# An antibody Fv against a serine/threonine protein phosphatase

The target is a serine/threonine protein phosphatase, or possibly one domain of it. The site spans several strands and their neighboring helices and loops, mixing acidic side chains with exposed aromatic and aliphatic ones.

Target sequence: MRNLKDGIRSLVKIDFYGNVHKYFRGTDKDKRCENEVRILKALEERGCDFVPKLLDFDLAEDYICTTNCGSPAPNISRKKSDSLFAKLEKEFGVQHDDPEPRNITYNEKEGKFCVIDFELSTLLPMPAIEESSEEE

Starting Fv: VH: EVQLQQSGPELVKPGASVKMSCKASGYDILFGRINWVKQSHGKSLEWIGRIPPAVDIVFYNQKFKGKATLTVDKSSRTAHMELRSLTSADSALYFCVRIGMDNGELQIYWGQGTTVTVSS VL: DILLTQSPAILSVSPGERVSFSCRASQSVSSFLHWYQQRTNGSPRLVIKYASTLESGIPSRFSGSGSGTDFTLSINSVESEDIADYYCQQVYRGPPTFGGGTKLEIK

Computed backbone of the complex, before any changes:
């Protein structure tokens, strides 16, 4: 078990299997934990595949466990970063509310960028879905 | 099949300590959130504390801080609870409980319980 | 700590009757409340998770409802195997807490 972050707002550890364990700390920790659980569940139900998957949680302990979305991507262009946050909102109805490159990671196993840290995100209604015709 | 096997009954004197064990079969105990629960005389259930997976942090109910100590022996893959300075109020049935999410579904497994009897 | 109050302490009913168990929380627990059955000399067994979701392997005569502070476990046609103590547990805030239990008896 290695510490990824040990700060005032959270403790983040990675286990031997690469899963991420986050313990919320400080101001509004209960609300922040509950919100991240709610957002991650909604994103999975809506089919978003560029965010962590929620593996376990315990609201009484302000705890979540997620899949690992790779290392921070500090050199991501502003254009690419903005595109990911826009996709999150436009296609999946989630406003991140901290849309900064520091919340973008690169998942080498899947070859893609991911968005993390949803503790302050806003859940919107699912964006309109156009009915498809299989004959077209 | 997941099973939690707890150690046998304990008869102990006031002031002594007791250490009981909980060993899993059907899954690796190091990957489960192991909780401990006290049941007094077939009545109310009280949560004692929890050892979450893959971390060295133990969470205690404040009522049991200083009374209970929760550990996991990684080499034997066995969870332990030690109760100290025993009194007759500590006579109870003690359960270990595995709580976790398997494939997105909440899973809760209870051990059979360890009876502790404190008497002179 | 969130207090869970179960009432009544004892329910005594005839086979085939509908029975309801009450659990009231001292503050909102949203839907993060579980129900357990404990038969004599047995360990608790999960019956309803998250207020209303029936646990796999539990008979469909059991159901759960409620959110916030008021929760109900129901058995729509009681059978002799349902004789047990029933407990609610909140897993929302602070230390998890249990209700004091309700004993189900068959007349």
């Amino acid at each position: 078990m290695r510490n990824l972050k040990d700060g005032i707002r959270s403790l983040v550890k990675i286990d031997f299997y690469g899963n991420v364990h986050k313990y919320f700390r400080g101001t509004d920790k209960d609300k922040r934990c509950e919100n991240e659980v709610r957002i991650l569940k909604a994103l999975e139900e809506r089919g978003c595949d560029f965010v962590p998957k929620l593996l376990d949680f315990d609201l009484a302990e302000d705890y979540i466990c997620t899949t690992n979305c790779g290392s921070p991507a500090p050199n991501i262009s502003r254009k690419k970063s903005d595109s990911l946050f826009a996709k999150l909102e436009k296609e999946f109805g989630v406003q991140h509310d901290d849309p900064e490159p520091r919340n973008i990671t690169y998942n080498e196993k899947e070859g893609k960028f991911c968005v993390i840290d949803f503790e302050l995100s806003t859940l919107l209604p699912m964006p309109a879905i156009e009915e498809s015709s299989e004959e077209e | 099949e997941v099973q939690l096997q707890q150690s046998g009954p304990e008869l102990v004197k006031p002031g002594a300590s007791v250490k009981m064990s909980c060993k899993a079969s059907g899954y690796d105990i190091l990957f489960g959130r192991i909780n401990w629960v006290k049941q007094s005389h077939g009545k109310s259930l009280e949560w004692i504390g929890r050892i979450p997976p893959a971390v060295d942090i133990v969470f205690y109910n404040q009522k049991f801080k200083g009374k209970a100590t929760l550990t996991v022996d990684k080499s034997s893959r066995t969870a332990h609870m030690e109760l100290r300075s025993l009194t007759s109020a500590d006579s109870a049935l003690y359960f270990c409980v595995r709580i976790g999410m398997d494939n997105g579904e909440l899973q809760i497994y209870w051990g059979q319980g360890t009876t502790v009897t404190v008497s002179s | 700590d969130i207090l869970l109050t179960q009432s009544p302490a004892i329910l005594s009913v005839s086979p085939g009757e509908r029975v309801s168990f009450s659990c009231r929380a001292s503050q909102s627990v949203s839907s993060f409340l579980h129900w357990y059955q404990q038969r004599t000399n047995g360990s608790p067994r999960l019956v309803i998770k998250y207020a209303s979701t029936l646990e796999s392997g539990i008979p469909s005569r059991f159901s759960g409802s409620g959110s916030g502070t008021d929760f109900t476990l129901s058995i729509n046609s009681v059978e002799s195997e349902d004789i047990a103590d029933y407990y609610c547990q909140q897993v929302y805030r602070g230390p998890p807490t249990f209700g004091g239990g309700t004993k189900l008896e068959i007349k």

All structures and binding effects here are computed, and none is an experimental finding. Binder residues carry H: or L: for the heavy or light chain, target residues have no prefix, and numbering is sequential along each chain.

## The light-chain CDR3 and heavy-chain contacts

We begin with L:R93Y and L:G94F together. L:R93 lies against D30 and forms salt bridges with D30 and E34, while L:G94 just grazes A60. The candidate ranks far below the start, which remains the current lead. It cannot be placed reliably on the target, so there are no new contacts to read. Losing a positive charge beside two carboxylates could explain this, as could crowding where the glycine was.

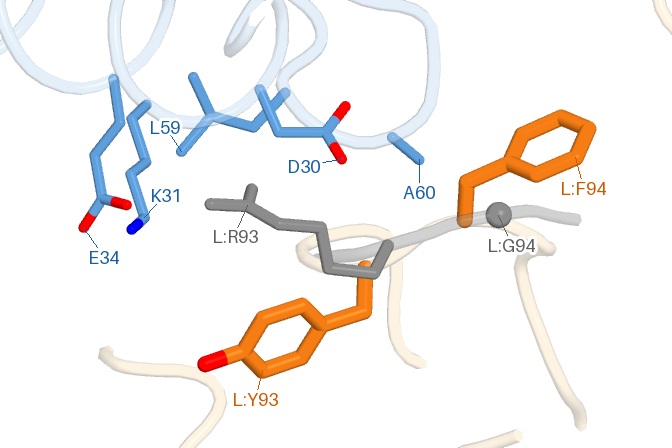
L:R93Y and L:G94F near D30, E34 and A60, with old side chains in gray, new ones in orange and target residues in blue. Each close-up shows one of several predicted models, with close polar atoms joined by dashes; the text follows the consensus of the predictions, so the two can differ.

The next candidate pairs H:R33L with L:Y92R. H:R33 makes salt bridges with D56 and D58 and rests against Y63; L:Y92 hydrogen-bonds to E34 and leans on L59. Predicted affinity falls sharply, and again no dependable binding mode emerges. Leucine cannot pair with the aspartates, and arginine may substitute poorly for the tyrosine ring, but the two effects cannot be separated.

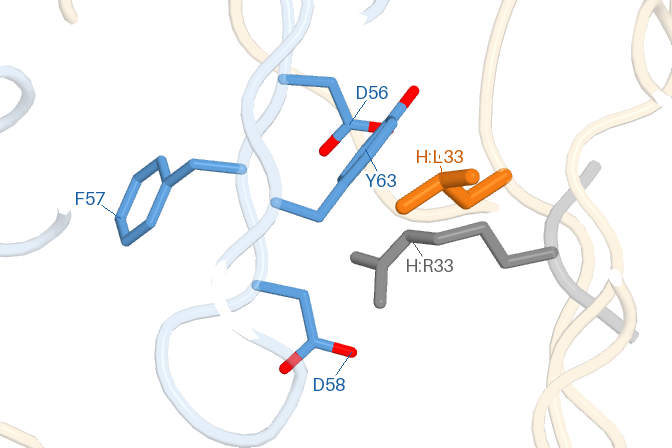
H:R33L with D56, F57, D58 and Y63.

H:A54F and L:Y92G follow, changing an alanine that sits against D15 and the same tyrosine beside E34 and L59. This pair scores far below the lead, and its placement is uncertain. The phenyl ring may be too bulky for its spot, or glycine may give up too much contact.

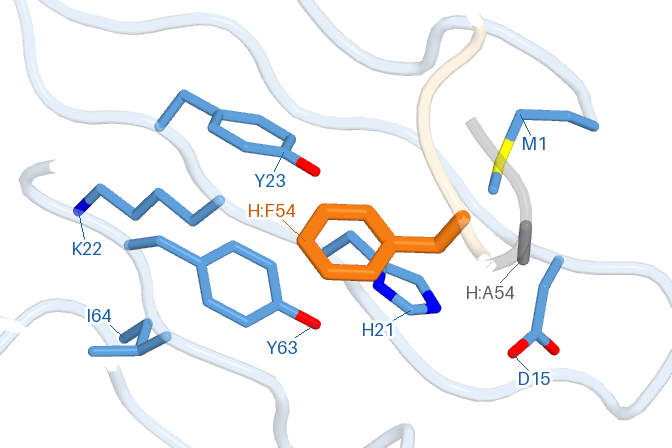
H:A54F, laid onto the earlier design's pose, among target residues including D15, H21, Y23 and Y63.

## The heavy-chain CDR2 and CDR3 loops

H:P53E replaces a proline that has no persistent contact with the target. The candidate ranks lower and is dropped. The glutamate finds no steady partner either, so contacts do not explain the result. Perhaps proline holds the loop in shape, or extra negative charge is unwelcome near this acidic surface.

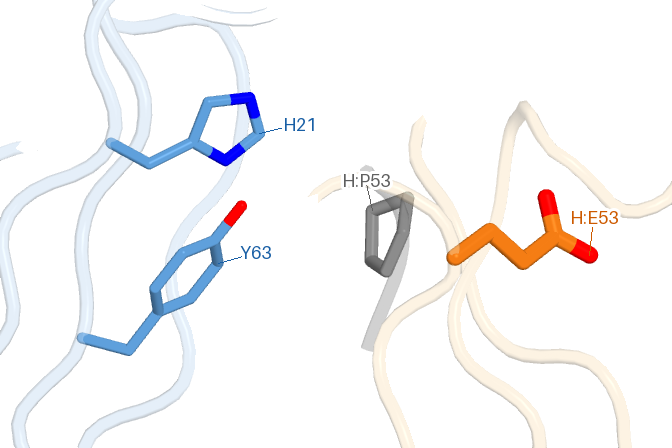
H:P53E with H21 and Y63.

H:G100S adds a small side chain to a residue that only brushes D56. Predicted affinity decreases, so the glycine stays. The serine makes no lasting contact, and packing against D58 passes from H:R33 to H:R50, suggesting that a change in this loop may disturb the arginines.

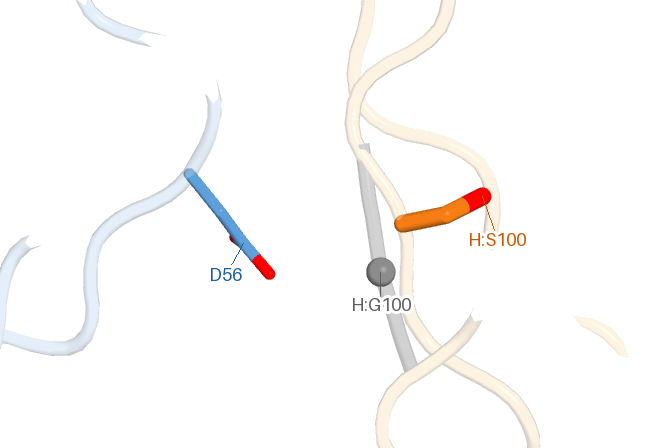
H:G100S beside D56.

Next door, H:I99T changes an isoleucine with no stable target contact. The replacement is computed to be favorable, and this candidate becomes the current lead. Threonine does not engage the target either, but H:M101, already against L55 and D56, now reaches F57. The benefit is plausibly indirect, through how CDR3 presents the methionine.

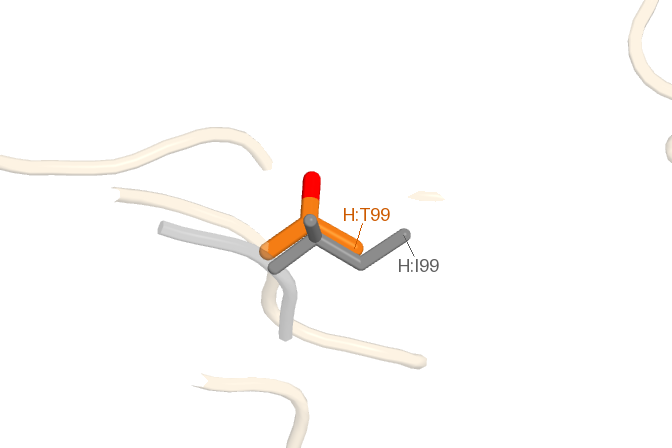
H:I99T, with no target residue close enough to be drawn.

## The CDR1 loops

L:F32Y adds a hydroxyl to a ring that lies on F57 and L59. The candidate scores about level with the lead and is not adopted. Tyrosine keeps both contacts, so the ring appears to do the work, with no evident partner for the hydroxyl.

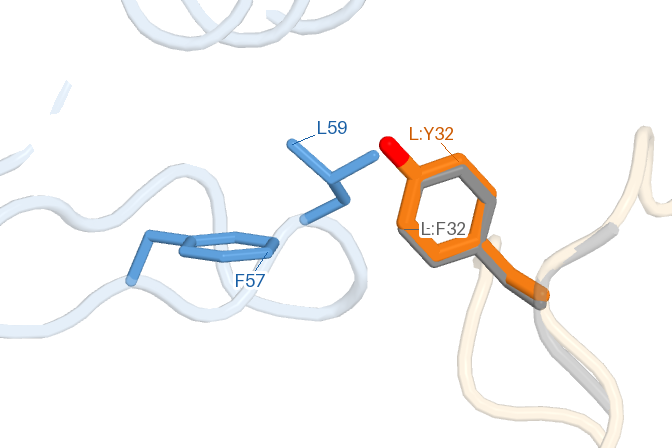
L:F32Y with F57 and L59.

The same replacement then comes with L:S30T, at a serine lacking any regular target contact. Predicted affinity is essentially unchanged, and the lead stands. L:Y32 sits as before, while L:T30 only skims E34, probably too lightly to matter.

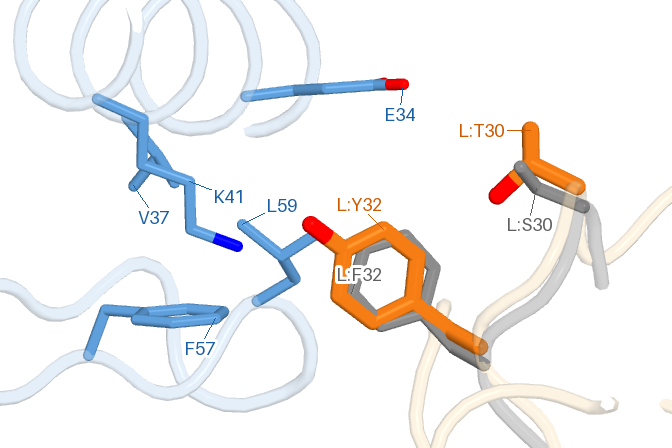
L:F32Y and L:S30T with E34, V37, K41, F57 and L59.

On the heavy chain, H:L30I alters a leucine that rests on Y17. It ranks about the same, and leucine is retained. Isoleucine no longer holds that contact, which suggests that this bit of packing contributes little.

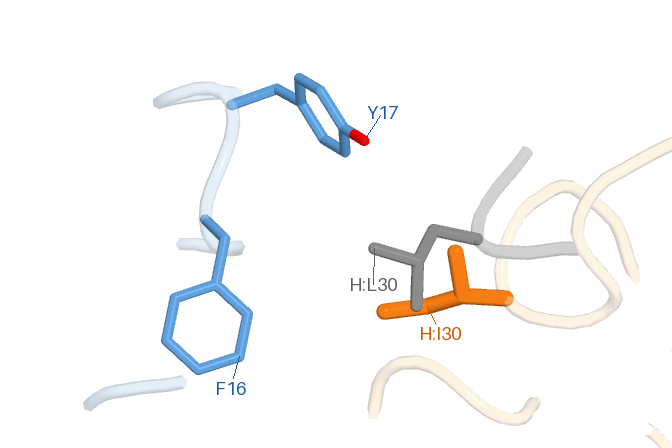
H:L30I near F16 and Y17.

## The surface around Y23 and the CDR1 contacts

H:P52T is now combined with L:F32Y. The proline makes only glancing contact with Y23, and the phenylalanine covers F57 and L59. Predicted affinity rises substantially, and both replacements join H:I99T in the current lead. H:T52 hydrogen-bonds to Y23, H:F59 loses its packing on that residue, and L:Y32 keeps the usual ring contacts. Since L:F32Y alone is neutral on the same background, the gain points to H:P52T, although cooperation between them is not excluded. The likely reason is that threonine gives Y23 a polar partner, which the proline side chain cannot.

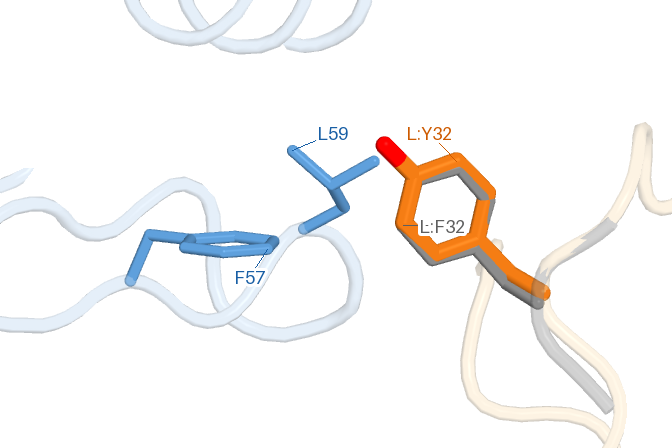
L:F32Y beside F57 and L59.

H:I57V trims a side chain that now lies against K13 and Y23. The effect is computed to be neutral, leaving the lead in place. Valine reaches both residues, and H:V55 picks up contact with D15, so the extra carbon seems dispensable.

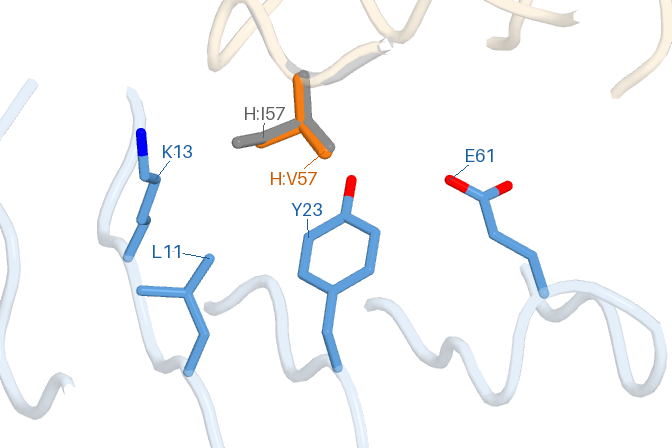
H:I57V with L11, K13, Y23 and E61.

Another candidate combines H:F31I and H:T52H, changing a ring that rests on Y17 and the threonine bonded to Y23. It scores on a par with the lead and is not carried forward. H:I31 loses steady contact, whereas H:H52 hydrogen-bonds to Y23 and E61 and fits against both and Y63. H:V55 also meets D15, and L:Y92 gains a backbone-to-backbone hydrogen bond with A60. A gain could be offsetting a loss, or both replacements could be neutral.

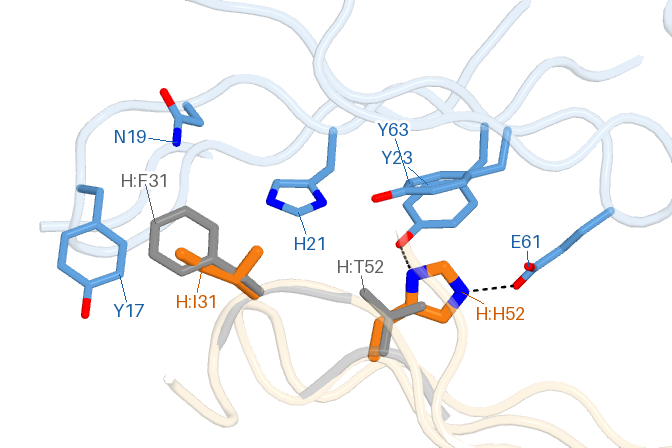
H:T52H and H:F31I with target residues including Y17, Y23, E61 and Y63.

H:G32S changes a glycine in marginal contact with D56. Predicted affinity holds roughly steady, and the lead is kept. Serine has no consistent partner, and H:D28 stops packing against Y17, apparently at little cost.

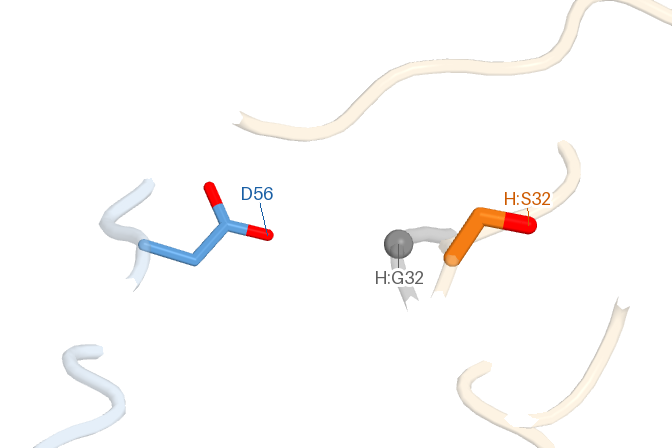
H:G32S near D56.

H:T52H is then tried alone, again replacing the threonine that hydrogen-bonds to Y23. It ranks alongside the lead, which keeps threonine. Histidine once more bonds to Y23 and E61 and touches Y63, and the L:Y92 backbone bond to A60 reappears. H:F59 regains Y23, while H:V55 loses M1. The richer contacts bring no predicted gain, perhaps because the Y23 hydrogen bond shared by both side chains is what counts. The result also implies that H:F31I costs little in the earlier pair.

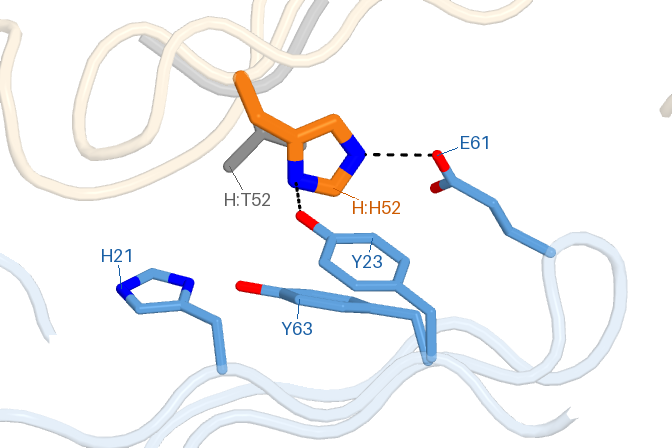
H:T52H with H21, Y23, E61 and Y63.

## The whole interface

The best design carries H:P52T, H:I99T and L:F32Y. It ranks far above the start, and its interface is predicted with confidence.

Final Fv: VH: EVQLQQSGPELVKPGASVKMSCKASGYDILFGRINWVKQSHGKSLEWIGRITPAVDIVFYNQKFKGKATLTVDKSSRTAHMELRSLTSADSALYFCVRTGMDNGELQIYWGQGTTVTVSS VL: DILLTQSPAILSVSPGERVSFSCRASQSVSSYLHWYQQRTNGSPRLVIKYASTLESGIPSRFSGSGSGTDFTLSINSVESEDIADYYCQQVYRGPPTFGGGTKLEIK

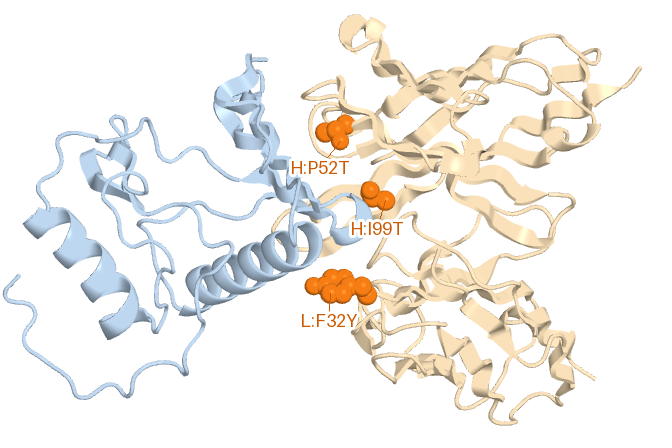
The final complex, with the target in pale blue, the binder in pale orange and side chains that differ from the start as orange spheres.

The predictions favor a binder that meets the acidic patches with arginines: H:R33 at D56 and D58, H:R50 at D58 and E61, and L:R93 at D30 and E34. Nonpolar packing accompanies them, with H:M101 on L55 and F57, phenylalanine or tyrosine at L:32 over F57 and L59, and L:Y92 against L59 while bonding to E34. The case for H:R50 and H:M101 rests on modelled contacts alone, and H:R33, L:Y92 and L:R93 are replaced only in pairs.

The computed gains point to a hydrogen-bonding side chain at H:52 for Y23, either threonine or histidine, and to threonine at H:99. Modest changes at H:30, H:31, H:32, H:57 and L:30 appear tolerated. The predictions argue against glutamate at H:53 and serine at H:100, and most strongly against the combinations that remove interface arginines or L:Y92, including those that add a bulky ring at H:54 or L:94.